# Nanobody mutations against a Rhizobium transposase zinc-finger protein

The target is the transposase IS204/IS1001/IS1096/IS1165 zinc-finger domain-containing protein from Rhizobium.

Target sequence: MDVISASTLSSYANGSYYVKIACAHCRIKRFYDPVDLVQLCGNISVRRIARQFRCEQCNKKDYLTADLVSPPSKELVGMNVRRLVQIRIIRKPVWKDVKL

Starting nanobody, numbered sequentially along the chain: QVQLVESGGGLVQAGGSLRLSCAASGYTSSILYMGWYRQAPGKERELVAGIFILNGGTYYADSVKGRFTISRDNAKNTVYLQMNSLKPEDTAVYYCAAYLRGSSQGWYWGQGTQVTVSS

Here is the predicted structure of the unmutated complex.
């Protein structure tokens, strides 16, 4: 896999690249299209993506990695890709008590 | 299930301009992102410019910044690529692509339109 330094997610929005997000502790991984990740996280660099996630099993960030991959057609057969369906926006108030 | 039809390619002298159009039809309400890509003989297909449909955010390859502009007609599900100050290096087949939210296939591609820039 070629290392493409300084590039952001939009550079890979071409249907050939996926971002693999893996938890080394839980040994789980998920594949995402760069376009979905831009929608979710903004147009950030691949190296900053793992910081945006927590492992769905252990709920930690410590073991997460994000890697750009371009699998050949043979490896794509049967590969599960996580597709973004919806982003819900929930307004949660944050309050501060102050003494006058 | 979208269909993409490119138009506007042709032969143009260096320094000239062309405007490409990509009309989307079919299940267009789920289109999240549309982009222009090009492939010259012997080279890999490269992203030229892209636009996110909902917020209008755009991206350009470094080689075309300042010369090319991507835009969208919201009413027509049509995306344009205005190409100015064309160079022989811009010669390629230009493809339109769309990414659909939530579809299993994800990416849909047009047939391509040839752009040839003569010196």
């Amino acid at each position: 896999m070629d290392v493409i330094s300084a590039s952001t997610l939009s550079s890979y929005a071409n249907g050939s690249y996926y971002v693999k997000i893996a938890c080394a502790h839980c040994r789980i991984k998920r594949f995402y299209d760069p376009v979905d990740l831009v929608q979710l996280c903004g147009n950030i660099s691949v190296r900053r993506i793992a910081r945006q996630f927590r492992c769905e099993q252990c709920n930690k960030k410590d073991y997460l990695t994000a890697d750009l991959v371009s699998p050949p057609s043979k490896e794509l057969v049967g590969m599960n890709v996580r597709r973004l369906v919806q982003i819900r926006i929930i307004r949660k108030p944050v309050w501060k008590d102050v003494k006058l | 299930q979208v269909q993409l039809v490119e138009s506007g390619g042709g032969l143009v002298q260096a320094g000239g301009s062309l405007r490409l159009s990509c009309a989307a039809s079919g299940y267009t309400s789920s289109i999240l992102y549309m982009g222009w890509y090009r492939q010259a003989p012997g080279k890999e297909r490269e992203l030229v410019a892209g636009i996110f449909i909902l917020n209008g955010g755009t991206y350009y390859a470094d080689s075309v910044k300042g010369r090319f502009t991507i835009s969208r007609d919201n009413a027509k599900n049509t995306v344009y690529l205005q190409m100015n100050s064309l160079k022989p290096e811009d010669t390629a087949v230009y493809y339109c692509a769309a990414y659909l939210r939530g579809s299993s296939q994800g990416w849909y591609w047009g047939q391509g339109t040839q752009v040839t820039v003569s010196s």

Every structure and binding effect described here is a computed prediction rather than a measurement.

## Y59L, S104P and G106P

What do Y59L in CDR2 and S104P and G106P in CDR3 do? The mutant outperforms the starting design in silico and becomes the incumbent. Leucine 59 keeps tyrosine's contact with target S10, trading S11 for V38 and N43. P104 retains a backbone hydrogen bond to target R83, and P106 packs against that arginine, although binder Y99 and Q105 lose their bonds to it. The prolines may stiffen the loop, but no mutation can be credited alone.

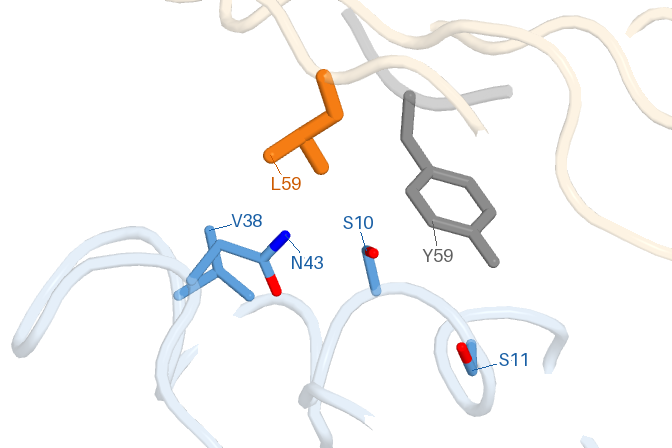
Y59L beside target S10, S11, V38 and N43, with the old side chain gray, the new one orange and target residues blue. These views use one predicted model apiece and draw its polar contacts as dashes; the discussion ignores those that don't recur across predictions.

## L32Y, L59Y and Y99K

How does the incumbent fare with L32Y in CDR1, L59Y and Y99K in CDR3? The mutant is far inferior by the score and has no reliable pose. Binder Y99 lies against target D33, V35 and D36, hydrogen bonding to D36. Lysine complements the aspartates' charge but lacks the ring, a possible cause among three simultaneous changes.

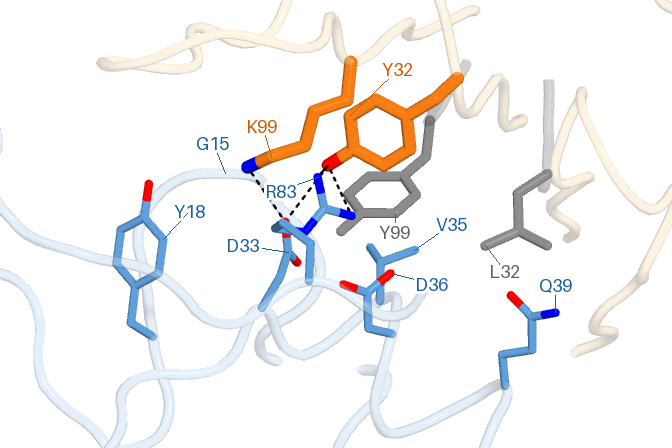
Y99K and L32Y near target D33, V35, D36 and Q39.

## W107Y

What happens with W107Y in CDR3? It underperforms heavily in silico. The tryptophan covers target A13, N14, G15 and V35 and hydrogen bonds to D33. Tyrosine keeps that bond but no longer reaches A13, suggesting that the larger ring's coverage matters.

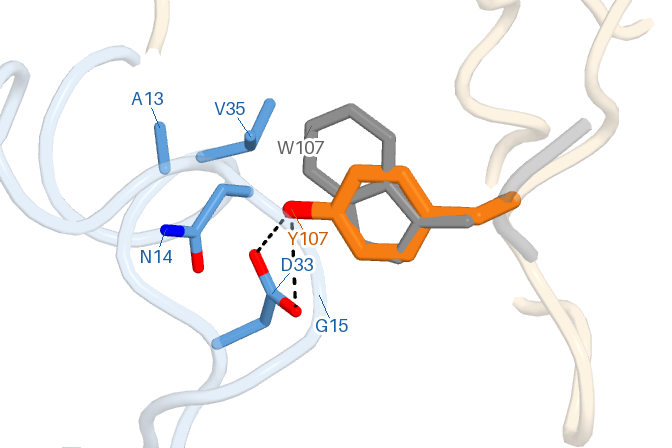
W107Y with target A13, N14, G15, D33 and V35.

## L32V, Y33W and Y99M

Where do L32V, Y33W and Y99M leave the design? It is inferior by the score. The shorter V32 loses touch with target Q39, while W33 rests on target V35 as tyrosine did. M99 still meets target D33 and V35 but has no hydroxyl to bond with D36. Binder L59 also loses target S10, and P104 its bond to R83.

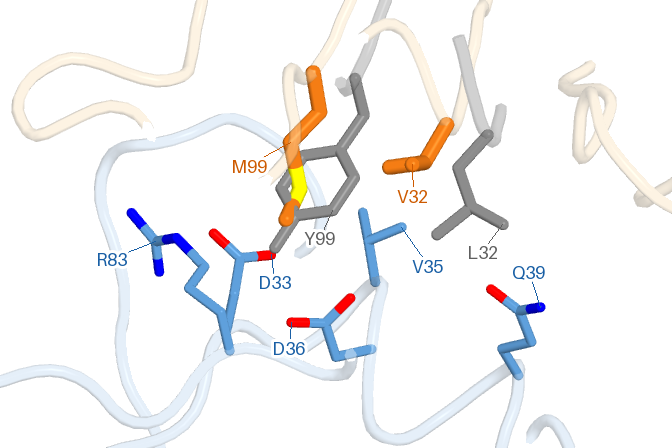
Y99M and L32V near target D33, V35, D36 and Q39.

## Y33N, F52L and Y99F

What comes of Y33N, F52L in CDR2 and Y99F? This mutant underperforms badly in silico, with no dependable placement. It removes two rings that lie on target V35, along with the hydroxyl that bonds to target D36. Either kind of loss could matter.

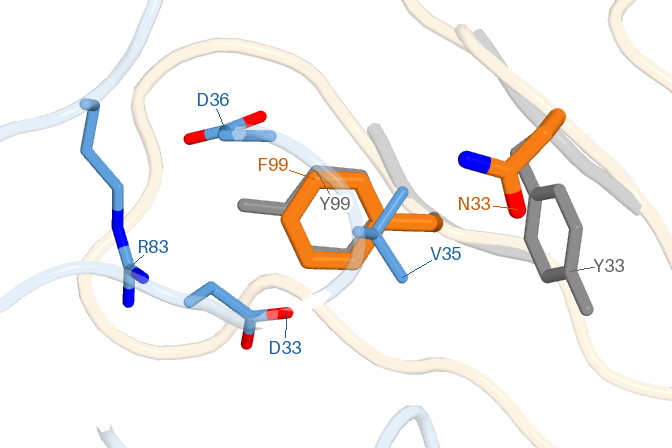
Y99F and Y33N, overlaid on the earlier pose, near target D33, V35 and D36.

## F52G and S103T

How do F52G and S103T perform together? By the score they are far inferior, and the pose is uncertain. Glycine removes the ring that covers target V35, V38 and Q39. Threonine adds branching where the binder's backbone bonds to target R83, and may also contribute.

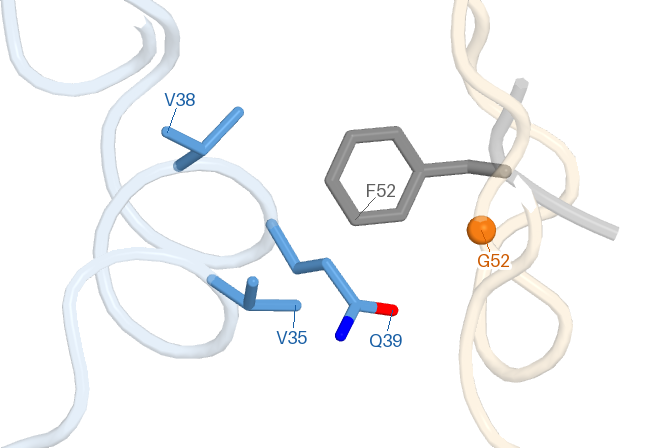
F52G beside target V35, V38 and Q39.

## L59A and W107R

What is the effect of L59A with W107R? The pair underperforms severely in silico, giving no trustworthy pose. Alanine shortens the side chain that reaches target S10, V38 and N43. Arginine could pair with target D33, but is probably a poor replacement for tryptophan's broad face.

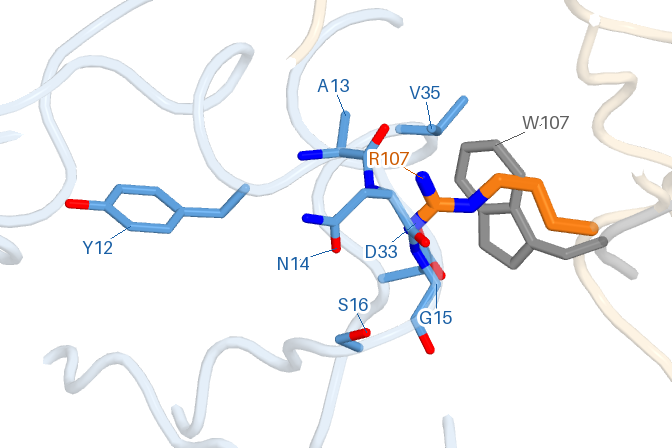
W107R, overlaid on the earlier pose, near target A13, N14, G15, D33 and V35.

## S103P and W107S

What follows from S103P and W107S? The result is far inferior by the score, without a settled pose. Proline restricts the backbone beside target R83, and serine is too small to span the target surface from A13 to V35. Their effects cannot be separated.

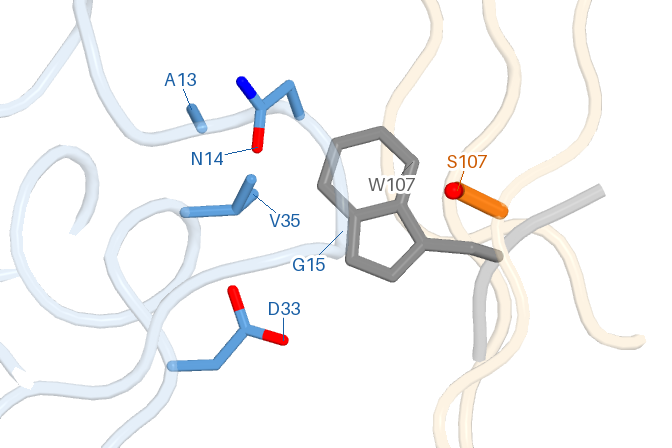
W107S with target A13, N14, G15, D33 and V35.

## L32R, Y33R and P104L

How does the design respond to L32R, Y33R and P104L? It underperforms by a wide margin in silico and cannot be placed reliably. Charged side chains replace those resting on target Q39 and the nonpolar V35, which may be unfavorable. Leucine also removes proline's restraint on the loop beside target R83.

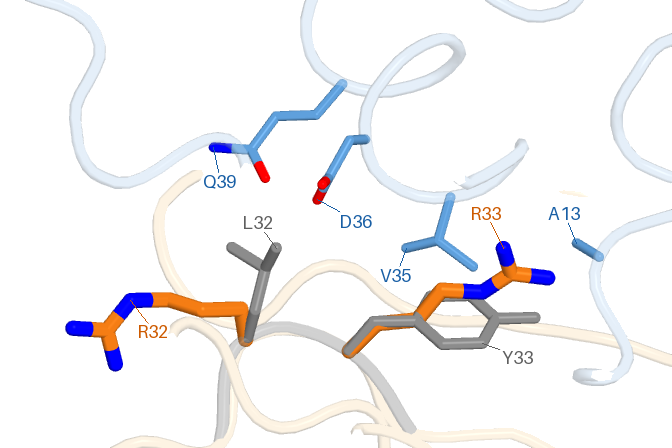
L32R and Y33R, overlaid on the earlier pose, near target V35, D36 and Q39.

## Y99H and W107F

What about Y99H with W107F? The mutant is far inferior by the score, and its pose is unresolved. Both positions stay aromatic, but the rings shrink. Phenylalanine cannot hydrogen bond to target D33, and histidine may not reach target D36.

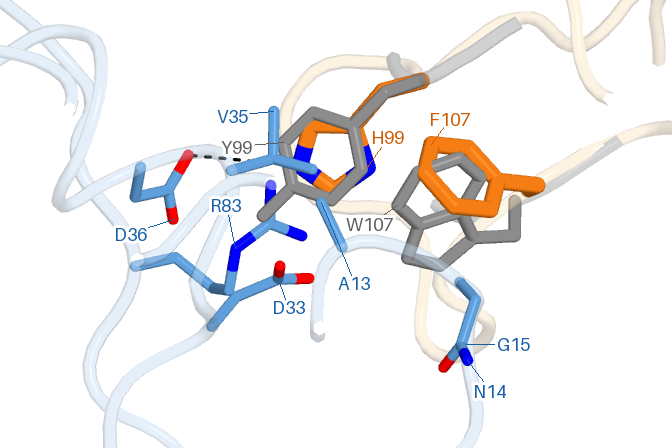
W107F and Y99H near target A13, D33, V35 and D36.

## Y33F and S103A

What do Y33F and S103A bring? Together they are superior by the score, and both pass into the new incumbent. F33 still rests on target V35, and A103 keeps the backbone bond to target R83. Each mutation removes a hydroxyl that appears dispensable, though the unchanged contacts do not explain the gain.

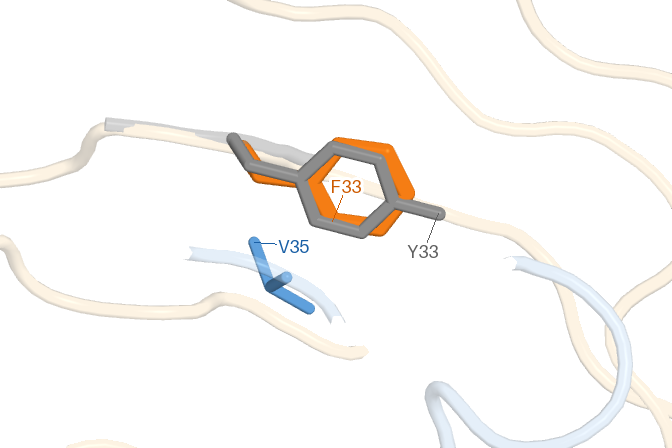
Y33F beside target V35.

## F52G and Y99I

How does the incumbent take F52G and Y99I? The mutant underperforms greatly in silico, with no convincing pose. Both mutations remove rings from target V35, and isoleucine cannot bond to target D36. The shared loss of aromatic packing is a plausible cause.

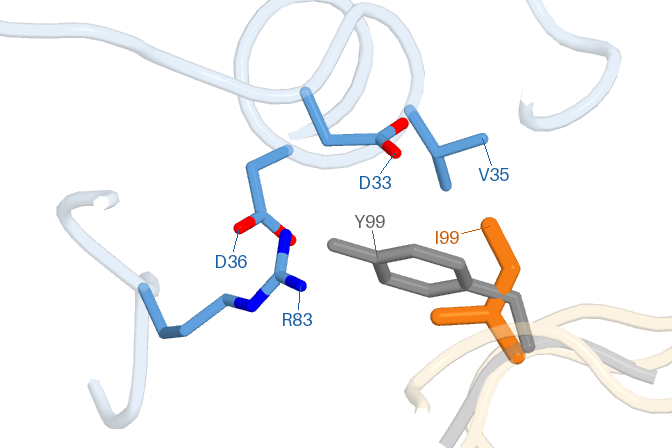
Y99I, overlaid on the earlier pose, near target D33, V35 and D36.

## A103W

What does A103W do alone? It is far inferior by the score. Tryptophan only grazes target R83, and the backbone bonds from binder positions 103 and 104 disappear, as does binder R101's contact with target V85. The bulky ring probably dislodges this stretch of CDR3.

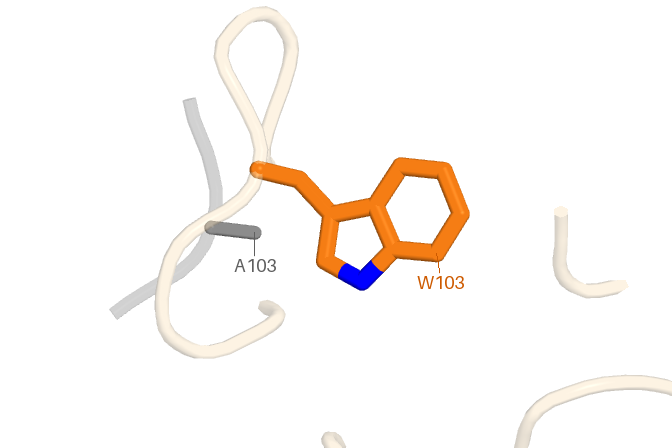
A103W, with no target residue close enough to be drawn.

## W107Y with F33 and A103

How does W107Y fare in the current incumbent? It again underperforms heavily in silico. Tyrosine keeps the bond to target D33 but loses A13 and N14, while binder P104 loses its bond to R83. New contacts, binder E44 on target Y17 and binder Y99 bonding to target D33, apparently do not compensate.

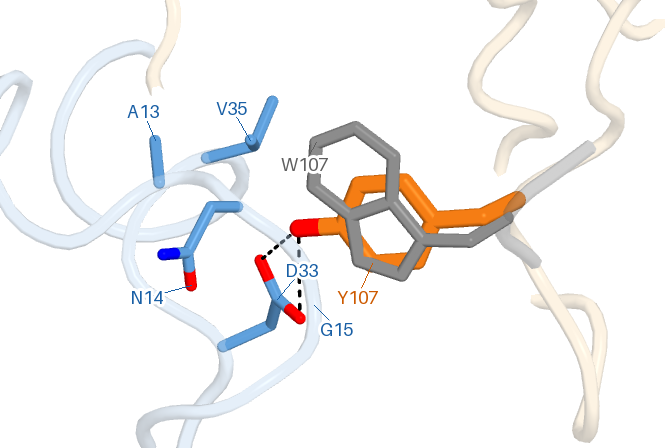
W107Y among target A13, N14, G15, D33 and V35.

## F52Y and R101G

What results from F52Y and R101G? By the score, the mutant is far inferior. Y52 keeps phenylalanine's packing and adds a hydrogen bond to the backbone of target V35, while G101 gives up arginine's contact with target V85. That loss or a looser loop may be responsible, but a cost from the added hydroxyl cannot be excluded.

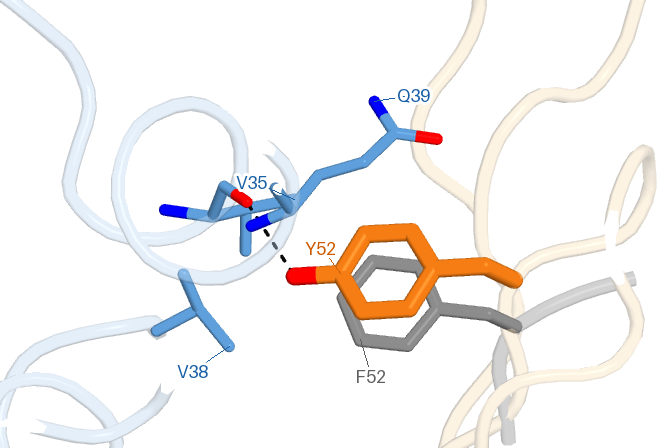
F52Y beside target V35, V38 and Q39.

## R101L

What does R101L change? It outperforms the incumbent in silico and takes its place. Arginine touches target V85, whereas leucine packs against both L84 and V85, so a nonpolar side chain seems better matched to this hydrophobic pair. Binder L47 loses its contact with target S10.

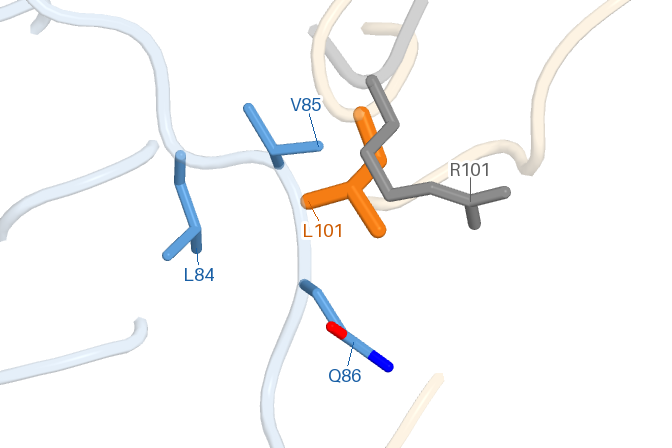
R101L beside target L84, V85 and Q86.

## L54K, L59S and P106D

How do L54K, L59S and P106D work out? They are far inferior by the score and leave the pose in doubt. Binder L54 only brushes target Q39, but L59 now lies against target D2, I4, S10 and N43, a span serine is unlikely to fill. Aspartate could attract target R83, yet sacrifices the proline packed against it.

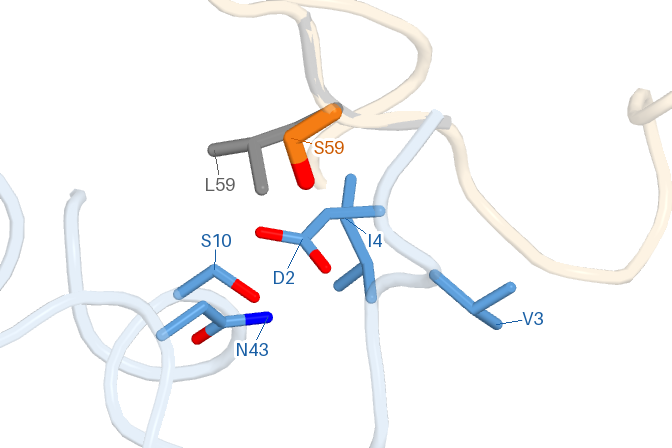
L59S, overlaid on the earlier pose, near target D2, I4, S10 and N43.

## L101Q

What happens with L101Q? The mutant underperforms in silico. Glutamine keeps target V85 but loses L84, consistent with a preference for nonpolar packing here. Backbone bonds also vanish between binder G102 and target L84, and between binder T58 and target D2.

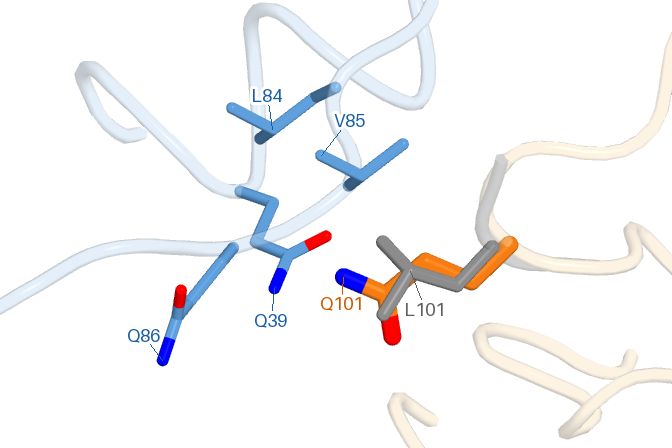
L101Q beside target L84, V85 and Q86.

## L32F, A103V and P104R

What do L32F, A103V and P104R yield? The combination is inferior by the score. F32 adds target V35 and L84 to its Q39 contact, binder Y37 gains packing on target A13, and positions 103 and 104 keep their backbone bonds to R83. These contacts do not account for the decline.

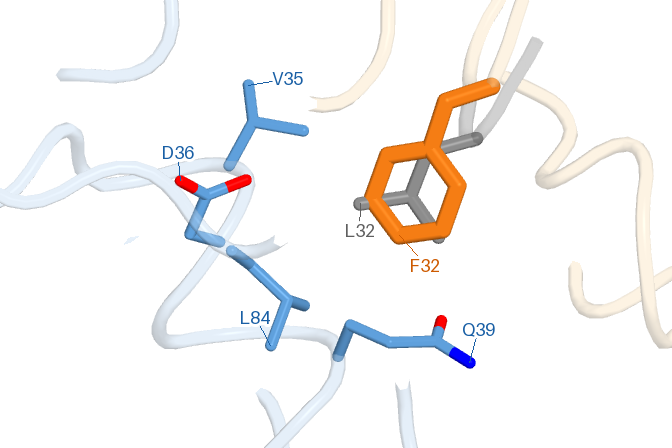
L32F near target V35, D36, Q39 and L84.

## What the predictions favor

The best design carries Y33F, Y59L, R101L, S103A, S104P and G106P. It is far superior to the start by the score, and its interface is predicted with confidence.

Final sequence: QVQLVESGGGLVQAGGSLRLSCAASGYTSSILFMGWYRQAPGKERELVAGIFILNGGTLYADSVKGRFTISRDNAKNTVYLQMNSLKPEDTAVYYCAAYLLGAPQPWYWGQGTQVTVSS

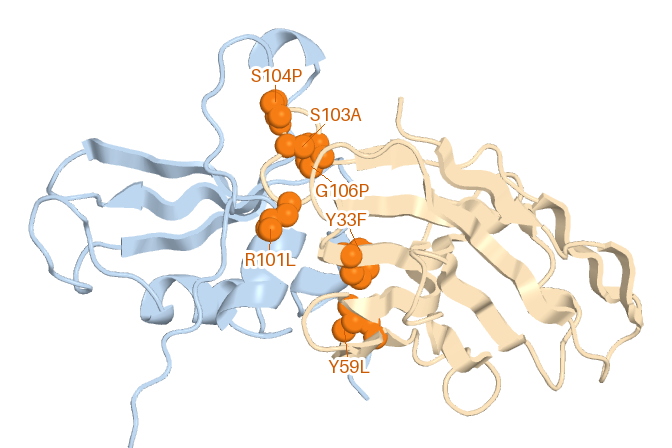
The final complex, with the target pale blue, the binder pale orange and side chains that differ from the start as orange spheres.

The predictions favor aromatic rings around target V35, supplied by binder F33, F52, Y99 and W107. Tryptophan at 107 has the most direct support, covering target A13 to G15 while bonding to D33. Y99 bonds to target D36, though it and F52 change only in combined mutants.

Leucine is favored at binder 101, against target L84 and V85, and fits at 59, near the target's N-terminus. Backbone bonds join binder T58 and Y60 to that terminus, G102 to target L84, and A103 and P104 to target R83, against which P106 packs.

The predictions discourage a smaller ring at 107, a very bulky residue at 103 and a polar one at 101. Combinations that strip rings from target V35 also fare poorly, and added contacts alone do not ensure better predicted binding.